# A nanobody at the helix and strand of a metallo-beta-lactamase domain protein

The target is a metallo-beta-lactamase domain-containing protein from Phocaeicola vulgatus. Its site comprises a helix, a short strand and the surrounding loops. The binder is a nanobody, numbered sequentially along its chain.

Target: MHAILNTFKSGVGDCVFMRLIKDDATFSIMIDCGKYTPEINLFIKEKLHKHIDLLIVTHIDDDHINGVCEMLIAMPEITIGKIFYNCYQLLSGEGAF

Starting nanobody: QVQLQESGGGLVQAGGSLRLSCAASGNIFDILAEGWYRQAPGKERELVAGISSGGNPLYADSVKGRFTISRDNAKNTVYLQMNSLKPEDTAVYYCAVLTIREDEWSTMNYYWGQGTQVTVSS

Modelled complex:
């Protein structure tokens, strides 16, 4: 088993991807994203085949979540396995984001 | 379970304007993003405009400067203001809401409206 780490600089907040590879099996992880770019779009299409096994959003501020939201808007056909999502603001029960 | 109702479509001459509305109802407390998509006959559905939970808009290149997405949180409604309409904007327009349901591990769902027709005559 080996891991491939890809970090994409966005100027606002990095987008981090990891692929865990064992034999022919791949497990893909995305951790935060400040800005969704054409480079990241191409990476997800070409290397991840529009699938992410584990999506981790560590904070709900824009530096961490904005690019994730943009990805989900731009690629509604994407499939996500599991999501870890830190939603302290949603736990308040105030309604709006 | 989220239900979406689009309105504001219709027939308009080129250069005209329309405003689409998408009202959300049901279990709507965990919205991450909302958007407008369109599908012309024989074509794949494409993004028109989206808005993140933080209020950041995203536009397709073909509509930048002509279309504006906005959200009224009090009404749980998203609007698409479409100005300077062109015949190539003719399509069925769908609103979508992306939710995340928080459990031990969160799950994500896309909810889609039934669509509203926009026809731009030359």
């Amino acid at each position: 088993m080996h891991a491939i780490l890809n970090t994409f600089k966005s100027g606002v907040g990095d987008c981090v991807f990891m692929r865990l590879i064992k034999d022919d099996a791949t497990f893909s992880i995305m951790i935060d994203c400040g800005k969704y770019t054409p480079e990241i779009n191409l990476f997800i299409k070409e290397k991840l085949h529009k699938h992410i096994d584990l999506l981790i959003v560590t904070h709900i501020d824009d530096d961490h979540i904005n690019g994730v939201c943009e990805m989900l808007i731009a690629m509604p056909e994407i499939t996500i396995g599991k999501i870890f999502y830190n939603c302290y603001q949603l736990l308040s029960g105030e309604g709006a984001f | 379970q989220v239900q979406l109702q689009e309105s504001g479509g219709g027939l308009v001459q080129a250069g005209g304007s329309l405003r689409l509305s998408c009202a959300a109802s049901g279990n709507i407390f965990d919205i991450l993003a909302e958007g407008w998509y369109r599908q012309a006959p024989g074509k794949e559905r494409e993004l028109v405009a989206g808005i993140s939970s933080g209020g950041n808009p995203l536009y397709a290149d073909s509509v930048k400067g002509r279309f504006t997405i906005s959200r009224d949180n009090a009404k749980n409604t998203v609007y698409l203001q479409m100005n300077s309409l062109k015949p190539e904007d003719t399509a069925v327009y769908y609103c979508a809401v992306l939710t995340i349901r928080e459990d031990e591990w969160s799950t994500m769902n896309y909810y889609w409206g039934q669509g509203t027709q926009v026809t731009v005559s030359s």

All structures and binding changes here are computed by a prediction model, not measured. Each mutant is compared with the working design, the best so far. Replaced residues belong to the binder, and their contact partners to the target.

## CDR3 along the strand

The first mutant is D103->S + W105->L + Y110->F. D103 has no stable partner, W105 rests against K82 and F84, and Y110 touches L72 and P76 while hydrogen-bonding to the L72 backbone. Computed binding goes down. S103 and L105 find no lasting contact, and F110 keeps the packing but lacks the hydroxyl for the bond. Either loss could matter.

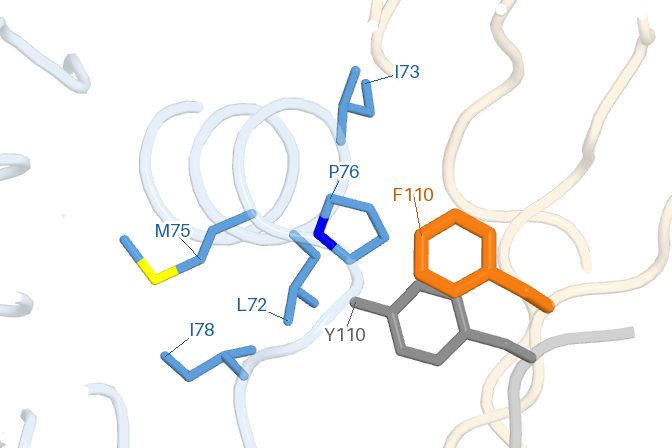
Y110->F near target L72, I73 and P76, with the old side chain gray, the new one orange and target residues blue. Throughout, dashed lines are the polar contacts of just the one model drawn; the text counts only contacts that most of the models share.

E102->Y + Y110->F pairs the same hydroxyl removal with replacement of a glutamate lying against C87. Predicted affinity falls sharply. Y102 moves to Y85, which binder I100 stops touching, so the new ring may compete with an existing contact. The bond to L72 again disappears.

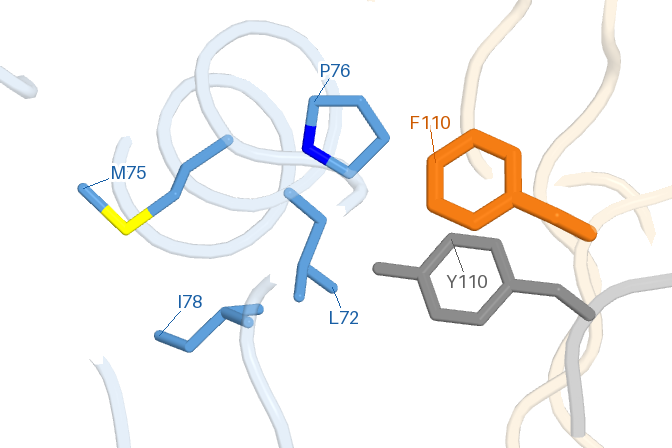
Y110->F beside target L72 and P76.

## The helix face and its neighbours

In S53->I + M108->V, the serine only grazes C69, while the methionine sits against L72, I80 and I83. Computed binding goes up, and this becomes the working design. I53 reaches I65, and V108 retains the methionine's partners with a less flexible side chain. Both plausibly suit these nonpolar surfaces. Binder D30 also gains a hydrogen bond to Y85.

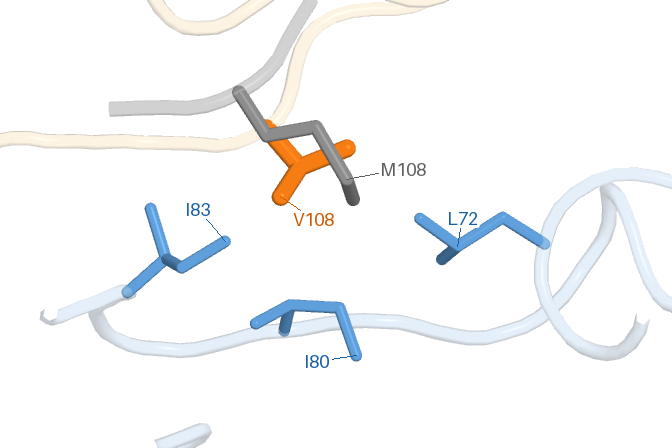
M108->V among target L72, I80 and I83.

D30->F + S52->D alters that aspartate and a serine touching C69. The pair is expected to reduce affinity. F30 trades Y85 for L90. D52 stays on C69, but binder I53 leaves I65 and binder N56 loses its bond to D62, perhaps because the added negative charge unsettles CDR2.

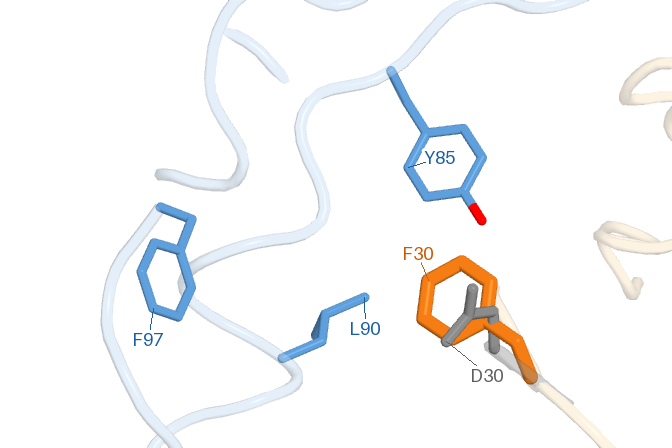
D30->F near target Y85, L90 and F97.

G50->V + L98->W enlarges a glycine that skims I73 and a leucine touching L72. It is predicted to be very harmful. Both newcomers contact I73, and W98 touches L72 and bonds to its backbone. Yet binder Y37 loses P76 and binder L58 loses I73, suggesting that central bulk pushes neighbours away.

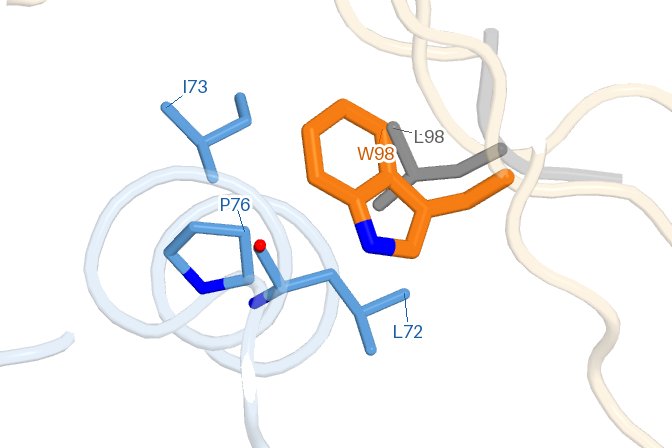
L98->W beside target L72, I73 and P76.

## CDR3 from tip to base

E102->R + W105->L + Y110->F replaces residues that respectively brush Y85, touch K82 and bond to L72. Predicted affinity falls. R102 lies against Y85 and C87, and L105 keeps K82, but the L72 bond goes, as does binder D30's bond to Y85. The missing hydroxyl is a recurring suspect, though never tested alone.

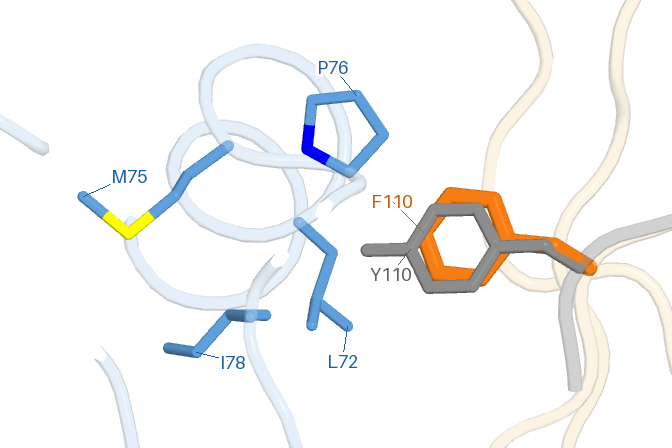
Y110->F near target L72, M75 and P76.

E34->T + L98->A shortens a glutamate at the fringe of I73 and the leucine on L72. This is expected to enhance affinity, and both are kept. The nanobody shifts: T34 meets F97, A98 still touches L72, and binder L32 joins it there. Smaller central side chains may allow closer seating, consistent with the earlier tryptophan result.

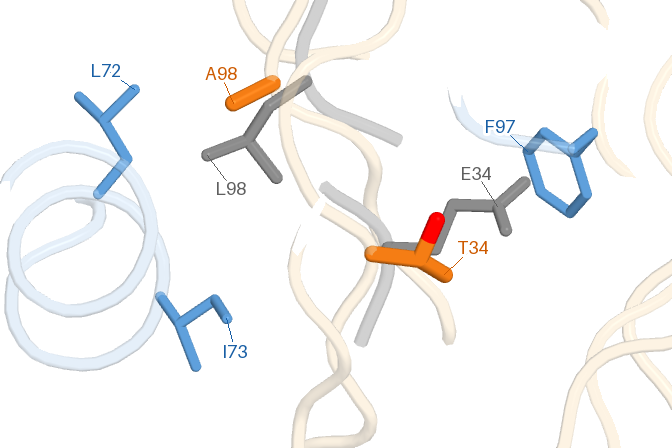
L98->A and E34->T with target L72, I73 and F97.

In D103->S + E104->P + W105->L, neither acid has a steady partner and the tryptophan hardly reaches K82. Computed binding goes up, giving a new working design. S103 contacts Y85 and C87, L105 contacts K82 and F84, and P104 rests on F84 with a backbone hydrogen bond to Y85. The serine and leucine appeared in the first mutant without these contacts, so proline may shape the loop, although the surrounding design has also changed.

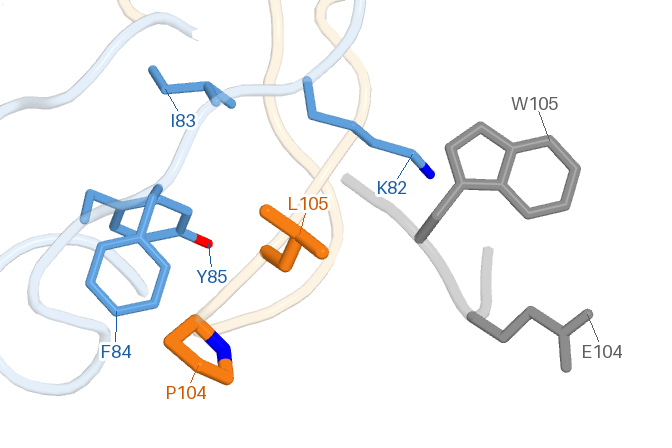
W105->L and E104->P along target K82, I83, F84 and Y85, with the old binder overlaid on the new pose.

A33->I + P104->L + V108->T changes an alanine facing C69 and I73, the proline on F84, and the valine among L72, I80 and I83. Predicted affinity falls. I33 adds L72, but L104 loses the Y85 bond and T108 retains only I80. Likely costs are a looser loop and a polar group in a greasy patch.

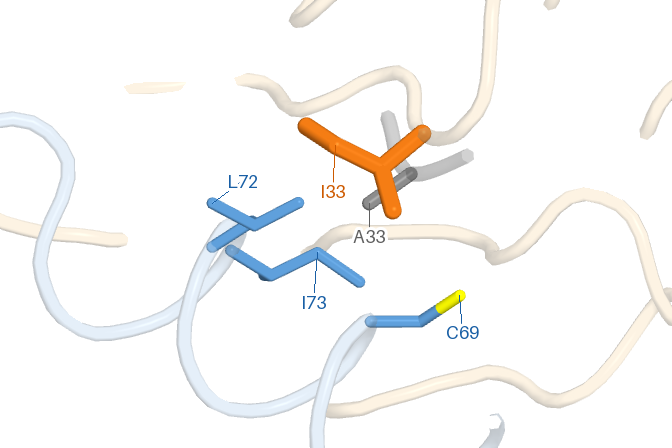
A33->I against target C69, L72 and I73.

## The hydrophobic patch and its borders

L58->D + T107->R replaces a leucine spanning E70 and I73 and a threonine loosely adjoining G81, K82 and I83. The combination is predicted to be harmful. D58 has no steady contact, and R107 brings positive charge against K82. Lost nonpolar packing and charge repulsion could both contribute.

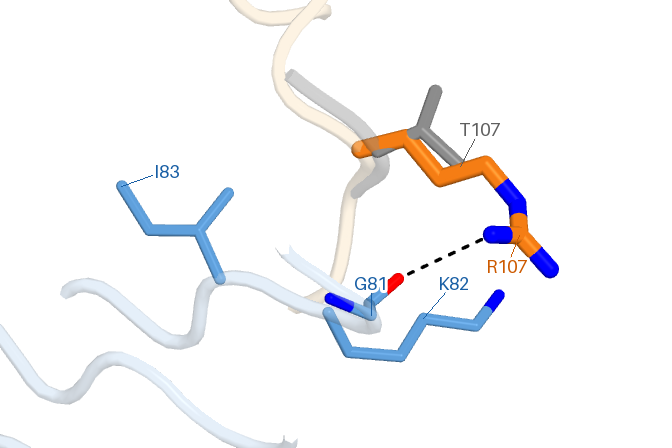
T107->R beside target G81, K82 and I83.

V108->I + Y110->D changes the valine on L72, I80 and I83 and the tyrosine on L72 and P76. Computed binding goes down. I108 keeps only L72, and D110 disengages, probably being too short and charged to stand in for the ring.

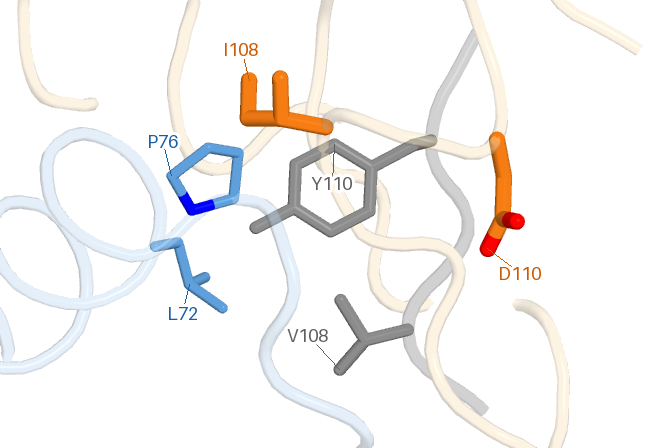
V108->I and Y110->D near target L72 and P76, with the old binder overlaid on the new pose.

In I28->Y + S106->T, the isoleucine has no regular partner, and the serine's backbone bonds to that of I83. The pair is predicted to be harmless but no improvement, and is not adopted. Y28 stays unengaged, while T106 preserves the bond, as suits an interaction made by the main chain.

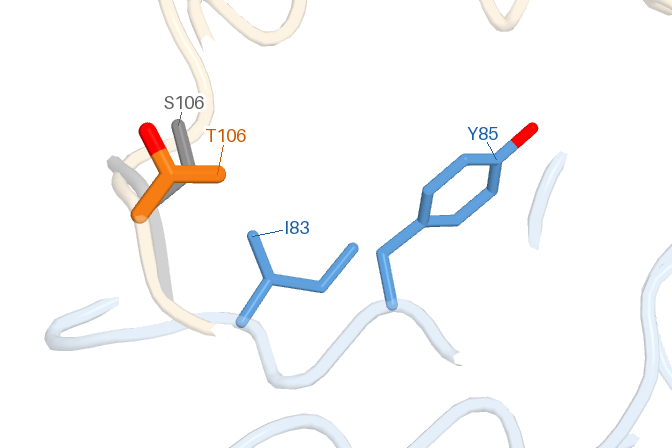
S106->T near target I83 and Y85.

D30->I + L105->E replaces an aspartate now touching L91 and bonding to its backbone, and the leucine on K82 and F84. Predicted affinity holds about level, so the working design stands. I30 turns to Y85 and E105 keeps both partners. These positions seem tolerant, though opposing effects could cancel.

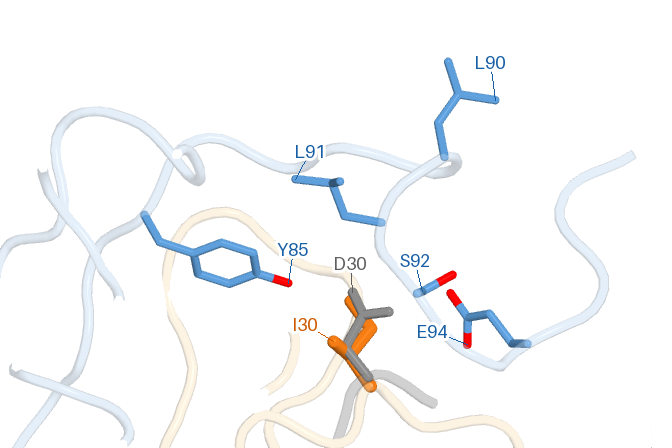
D30->I near target Y85, L90 and L91.

## CDR2 and CDR1 around the helix

S52->E + I53->T changes the residues touching C69 and I65, respectively. It is expected to reduce affinity. T53 loses I65, and E52 stays on C69 but approaches the similarly charged D62. As with aspartate here, binder N56's bond to D62 vanishes, which fits repulsion.

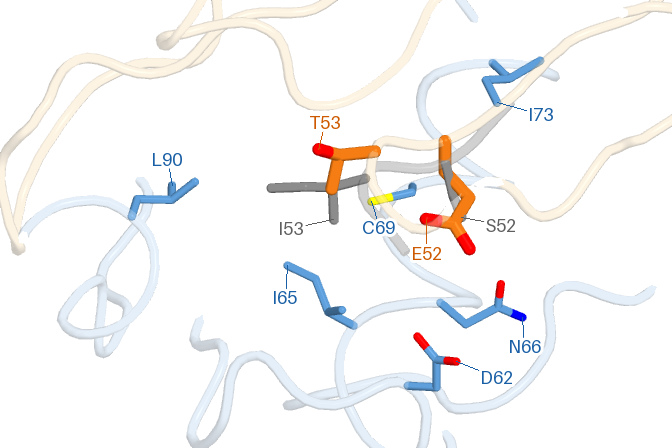
S52->E and I53->T near target D62, I65, N66 and C69.

N56->I + Y110->H replaces the asparagine hydrogen-bonded to D62 and N66 and the tyrosine on L72 and P76. Computed binding goes down. H110 touches both its partners and bonds to their backbones, whereas I56 touches D62 and N66 without bonding. The lost polar pairing is a plausible cause, though binder S103 also leaves Y85 and C87.

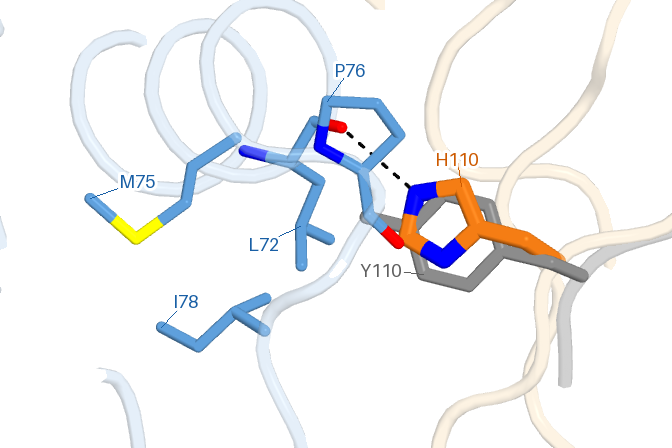
Y110->H beside target L72 and P76.

L32->R + T34->K alters a leucine on L72 and a threonine now only near I73. Predicted affinity falls steeply. Neither long cation makes firm contact, the pose shifts, and binder S52 and N56 lose C69 and D62, respectively. The largely nonpolar helix face probably accommodates these charges poorly.

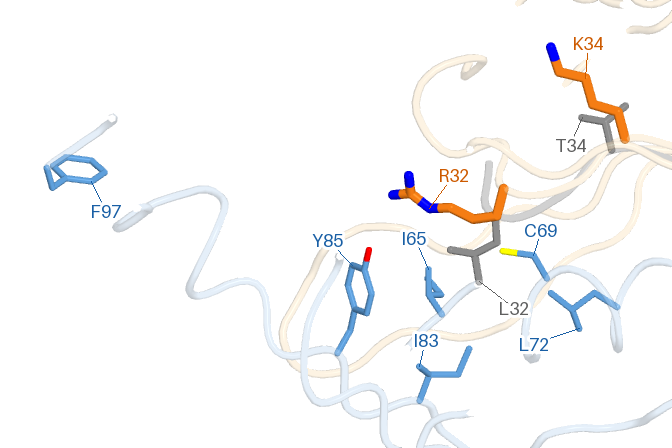
L32->R and T34->K near target C69, L72, Y85 and F97.

## What this target wants

The best design carries E34->T + S53->I + L98->A + D103->S + E104->P + W105->L + M108->V. Its computed binding is far above the start's, with a confidently predicted interface.

Final nanobody: QVQLQESGGGLVQAGGSLRLSCAASGNIFDILATGWYRQAPGKERELVAGISIGGNPLYADSVKGRFTISRDNAKNTVYLQMNSLKPEDTAVYYCAVATIRESPLSTVNYYWGQGTQVTVSS

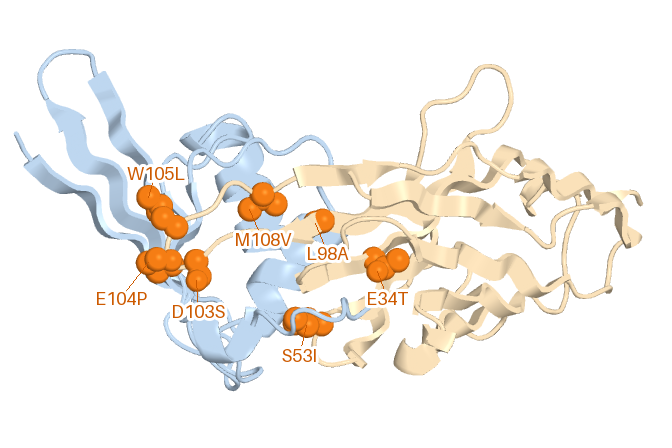
The final complex, with the target pale blue, the binder pale orange and the changed side chains as orange spheres.

On the helix side, the predictions favor nonpolar binder residues at 32, 53, 58 and 108, covering target I65, L72, I73, I80 and I83, with small side chains at 34, 50 and 98. They favor hydrogen-bonding side chains at binder 56, for target D62 and N66, and at 110, where tyrosine both covers P76 and bonds to the L72 backbone. Along the strand, they favor a CDR3 with P104 whose backbone pairs with target I83 and Y85. Binder positions 28, 30, 105 and 106 appear more permissive.

They disfavor central bulk, acids at binder 52, 58 or 110, and positive charge at 32, 34 or 107. Because every mutant combines replacements, these preferences remain inferences.